# Designing a nanobody against a WbqC family protein

A tryptophan on a loop offers a broad, flat ring at one site on the target, a bacterial WbqC family protein. The site also holds tyrosines, nonpolar side chains and scattered charges.

Target sequence: MKVAIMQPYFFPYIGYFQLLNEVDTFVIYDDIEYTKKGWINRNRLQLNGKEFMFTLPLKKASDYLPVNQRELANSWVKDKNKLLNKISSTYQNAPYFETVWPLVVNIFNCTHINLFDFIFNSITELTKWFNIQTNLVVSSSLKYNSELKAHDKVINLCQALNTIEYINPIGGLELYNKQDFINNDLKLTFINPILKSYSQSATPFLSHLSILDVIMYNSHEEVKRIINEDFELL

Starting nanobody: QVQLQESGGGLVQAGGSLRLSCTTSGFTISDYAVSWFRQAPGEEREFVGRIGPGDDDTRYADSVKGRFTISRDNAKNTFYLQMNSLKTEDTAVYYCAATSEAFFQIYWGQGTQVTVSS

Every structure and every effect on binding described here is computed rather than measured.

The binder begins by engaging mainly through its CDR3 loop, where F104 lies among the target's M6, Y13, G15, Y16, L19, P169, I191 and P193. Each variant is built on the running best, initially this starting design, and compared with it. Edits always name binder residues.

Variant 1. Binder T99 rests against target G171 and hydrogen-bonds to E174, while binder A102 touches target Y9 and W39. What happens with T99Y and A102L? Result: The variant is far less likely to bind, by the model. No reliable pose emerges, so crowding by the larger side chains is only an inference.

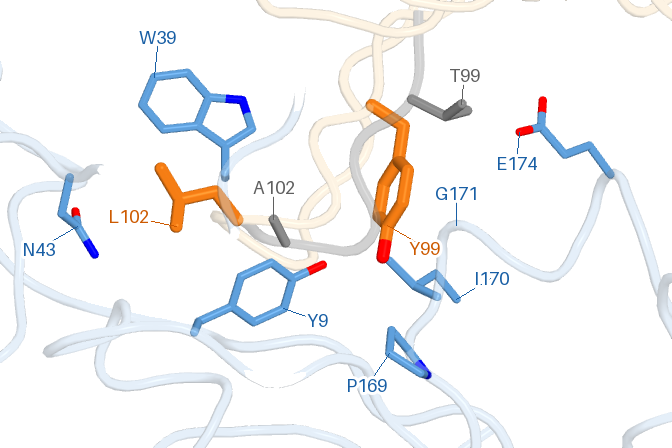
T99Y and A102L with target Y9, W39, G171 and E174, showing old side chains in gray, new ones in orange and target residues in blue. The close-ups each come from a single predicted structure, whose polar contacts are dashed; the text follows the consensus of the predictions, so the two can differ.

Variant 2. What if T99N changes the partner of target E174, and F104L replaces the ring beside target Y13 and P169? Result: The pair is predicted to diminish binding sharply, and the binder's placement is uncertain. Leucine may leave some of the ring's space empty, or asparagine may fit poorly.

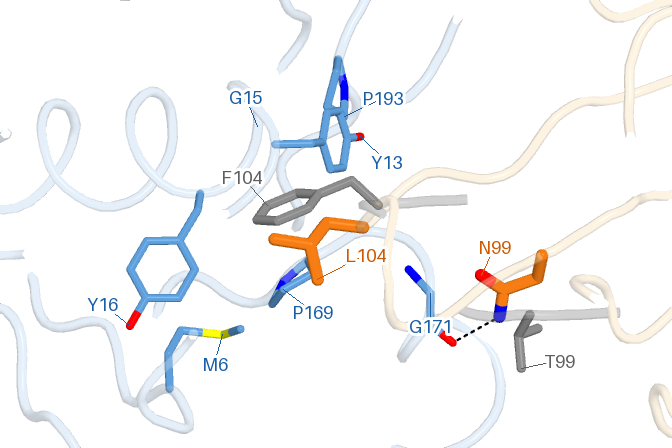
F104L and T99N with target M6, Y13, P169 and G171.

Variant 3. Binder E101 hydrogen-bonds to target N168 and lies along P169, G171 and G172. How does E101V fare with A102F, at the contact with target Y9 and W39? Result: Predicted binding falls steeply, with no dependable pose. Valine's side chain cannot hydrogen-bond, and phenylalanine may be too large for alanine's place.

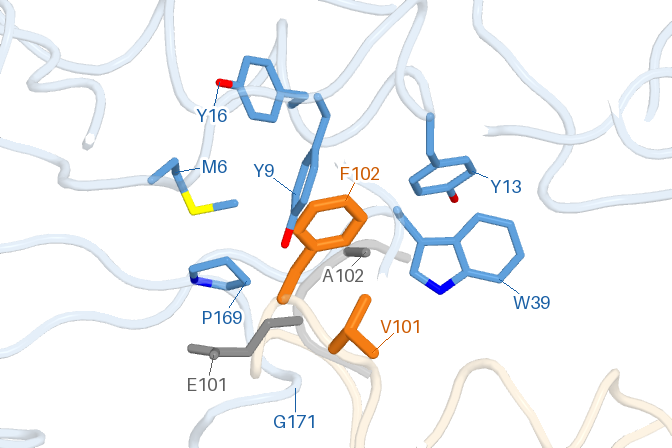
E101V and A102F, laid onto the earlier design's pose, with target Y9, W39, P169 and G171.

Variant 4. Binder P53 grazes target K37, and binder S100 grazes target G171. What comes of P53N and S100G together with T99P, at the hydrogen bond to target E174? Result: By the model, binding is much less likely. The new contacts are unresolved, but proline removes a hydroxyl, and proline followed by glycine could reshape CDR3.

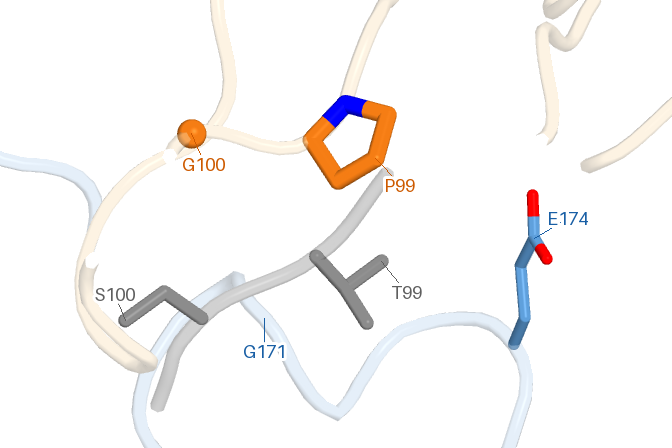
T99P and S100G with target G171 and E174.

Variant 5. Binder F103 touches target Y13, W39, R44 and H208, whereas binder G54 has no lasting contact. What do G54Y and F103I do, along with F104M in the nonpolar cluster? Result: They greatly diminish predicted binding and leave no clear pose. CDR3 loses both phenylalanine rings at once, so their roles cannot be separated here.

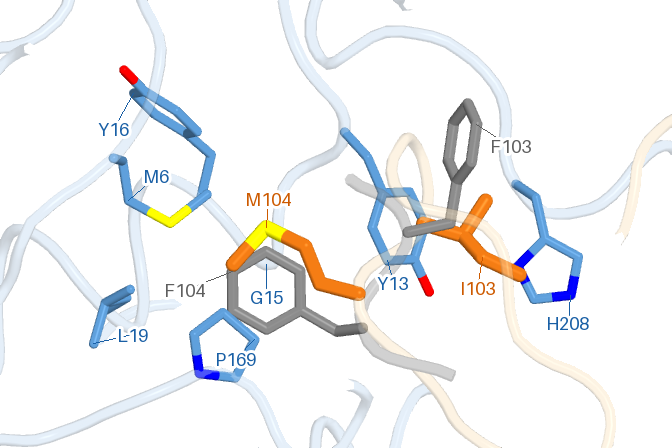
F104M and F103I with target Y13, Y16, P169 and H208.

Variant 6. Binder Y107 only brushes target H208. How does Y107Q combine with T99K, which puts a positive charge where threonine meets target E174? Result: The model makes this variant far less likely to bind and cannot place it reliably. Lysine may be too long for this spot, despite its complementary charge.

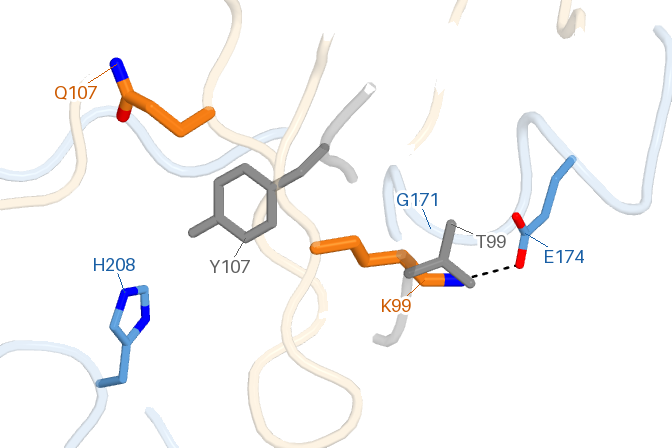
T99K and Y107Q with target G171, E174 and H208.

Variant 7. Binder Q105 hydrogen-bonds to target H208. What follows from Q105S, with A102L beside target W39 and F104N beside target Y13? Result: Predicted binding drops heavily, and the pose is undetermined. A small polar amide is plausibly a poor substitute for a ring in nonpolar surroundings, though the other edits may contribute.

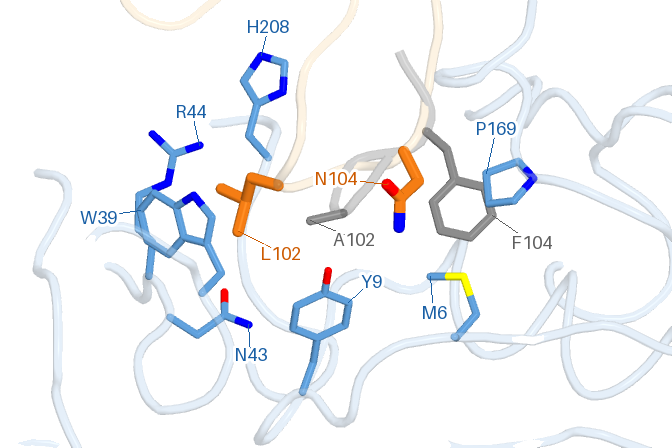
F104N and A102L with target M6, Y9, W39 and P169.

Variant 8. Binder S35 makes faint contact with target E174. What about S35M with F104S, which removes the ring touching target M6 and I191? Result: Binding becomes much less likely, by the model. There is no trustworthy structure to inspect, but serine could hardly fill phenylalanine's space.

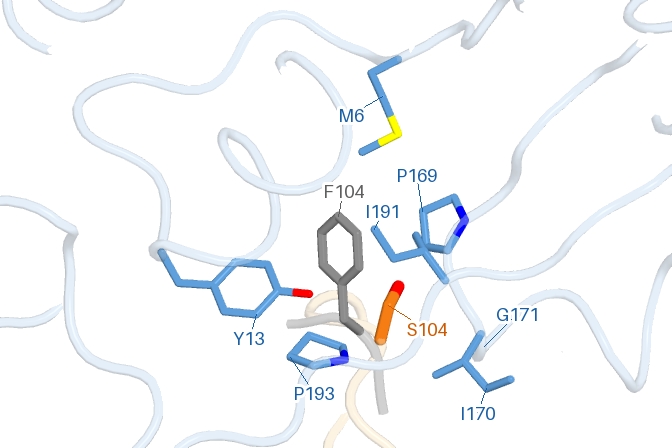
F104S with target M6, Y13, P169, I191 and P193.

Variant 9. Binder D31 touches target W39 and forms a salt bridge with R44. What if D31T joins P53T, near target K37, and F104Y, in the nonpolar cluster? Result: The combination is predicted to diminish binding greatly, with no settled pose. Tyrosine's hydroxyl may lack room or a partner, although the other edits could also be responsible.

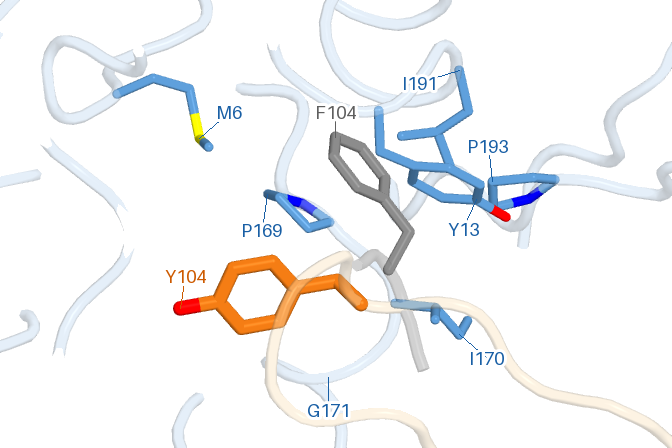
F104Y with target M6, Y13, P169, I191 and P193.

Variant 10. The binder's stretch from A102 to F104 covers target Y9, Y13 and W39. How does it take A102M, F103V and F104Y? Result: This variant is far less likely to bind, by the model. Its contacts cannot be read with confidence, but changing neighboring side chains together may spoil the loop's fit.

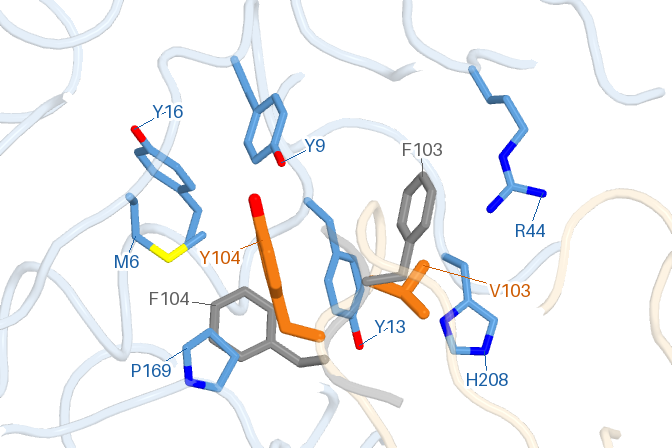
F104Y and F103V with target Y9, Y13, R44 and H208.

Variant 11. What does F103L do alone, replacing the ring that meets target Y13, W39, R44 and H208? Result: It is predicted to boost binding, and the variant becomes the running best. Leucine keeps target W39 and H208 but gives up Y13 and R44, and binder Q105 stops packing against target H208. Lost contacts do not explain a gain, though a smaller side chain might let the loop settle more easily.

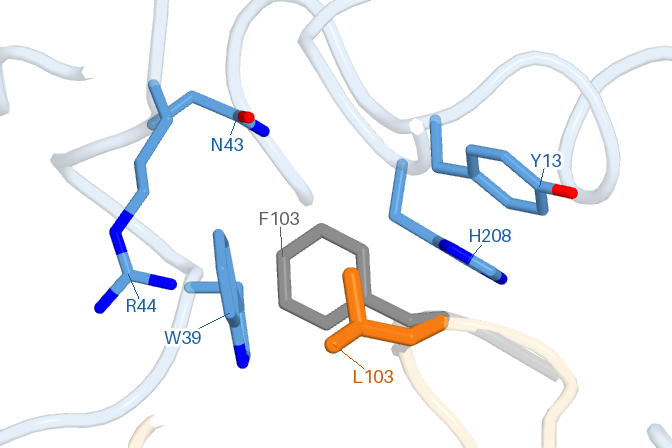
F103L with target Y13, W39, R44 and H208.

Variant 12. Binder I29 has no persistent target contact, while binder T99 meets target G171 and E174. What do I29L and T99S bring? Result: By the model, the variant is more likely to bind, and both edits carry forward. Binder S99 keeps the hydrogen bond to target E174 and adds one to the backbone of G171. Dropping threonine's methyl may free the hydroxyl to reach it. Binder L29 still lacks a steady contact, but could act indirectly.

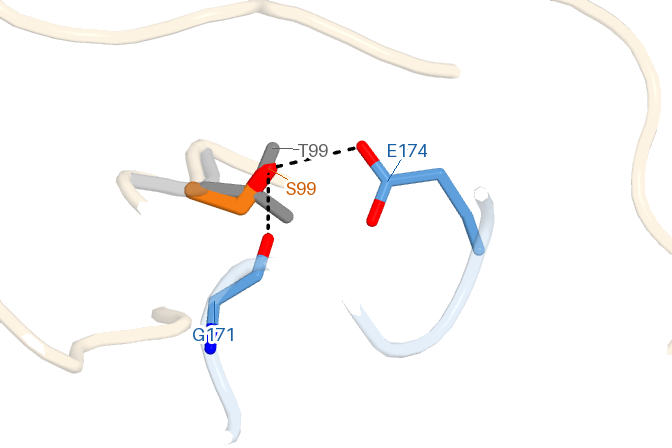
T99S with target G171 and E174.

Variant 13. Binder D31 pairs with target R44, binder D57 has no regular partner, and binder E101 bonds to target N168 while touching P169, G171, G172 and L175. What happens with D31G, D57Y and E101S? Result: Predicted binding diminishes sharply, so the running best stands. Binder G31 and Y57 make no stable contact, and S101 retains only target P169. The shorter side chains at 31 and 101 probably give up too much packing and polar bonding.

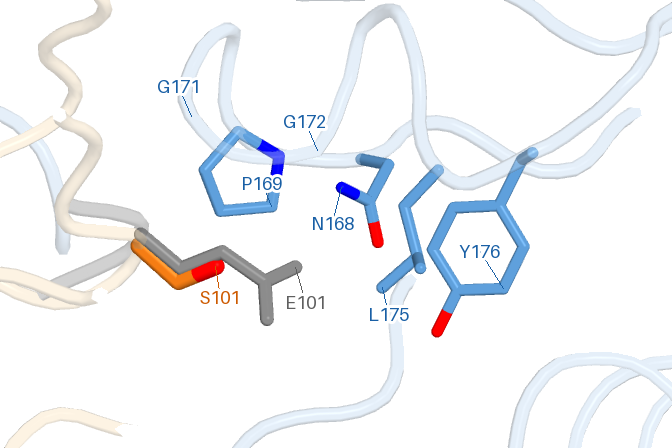
E101S with target N168, P169, G172 and L175.

Variant 14. Binder D31 meets target W39 and R44, binder G54 has no consistent contact, and binder Q105 bonds to target H208. How do D31Y, G54D and Q105S fare? Result: Together they are predicted to boost binding, and all are kept. Binder Y31 lies against target W39, R44 and M53 and hydrogen-bonds to E51, while binder D54 forms a salt bridge with target K37. Binder S105 only skims target I170, G171 and H208, and binder L103 loses target W39. The new aromatic packing and charge pair likely outweigh the losses, though no edit is tested alone.

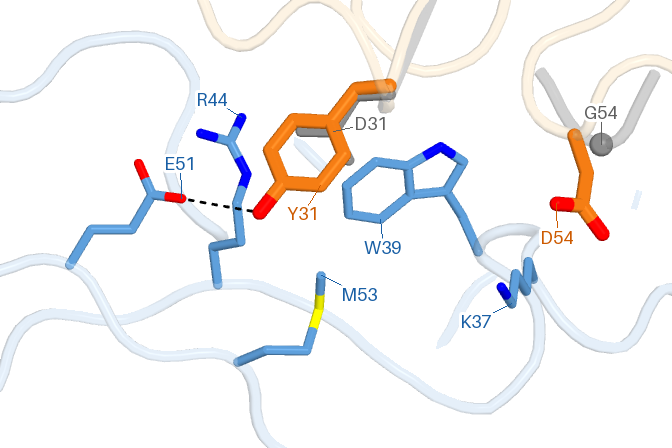
D31Y and G54D with target K37, W39, R44, E51 and M53.

The overall best is variant 14, carrying I29L, D31Y, G54D, T99S, F103L and Q105S. By the model, it is far more likely to bind than the starting design, and its interface is predicted with confidence.

Final nanobody: QVQLQESGGGLVQAGGSLRLSCTTSGFTLSYYAVSWFRQAPGEEREFVGRIGPDDDDTRYADSVKGRFTISRDNAKNTFYLQMNSLKTEDTAVYYCAASSEALFSIYWGQGTQVTVSS

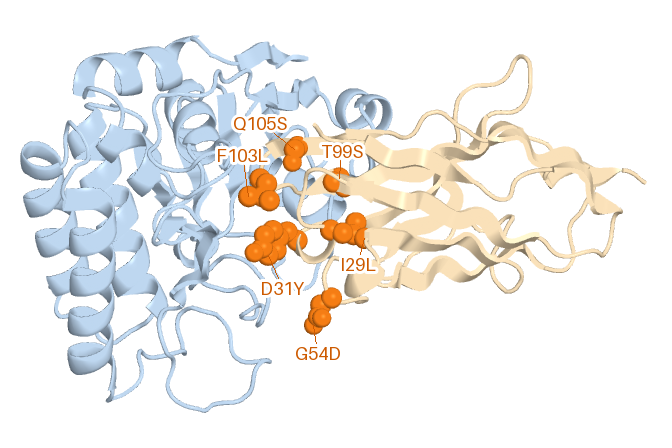
The final complex, with the target pale blue, the binder pale orange and side chains that differ from the start as orange spheres.

What does this target want from a binder? The predictions favor phenylalanine at binder position 104, in the cluster around target Y13 and P169. Beside it they favor leucine at 103 against target H208, a small alanine at 102 against target Y9 and W39, and glutamate at 101 reaching target N168. Serine at 99 suits target G171 and E174, and that glutamate also receives a hydrogen bond from binder S35, a salt bridge from R50 and packing from F37. Outside CDR3, the favored design places tyrosine at 31 against target W39 and an acid at 54 opposite target K37.

The predictions discourage replacing binder F104, enlarging A102, shortening E101, or putting proline or anything larger than threonine at 99. Those warnings all come from combined edits, so each is tentative: Q105S appears both in a much poorer variant and in the best one.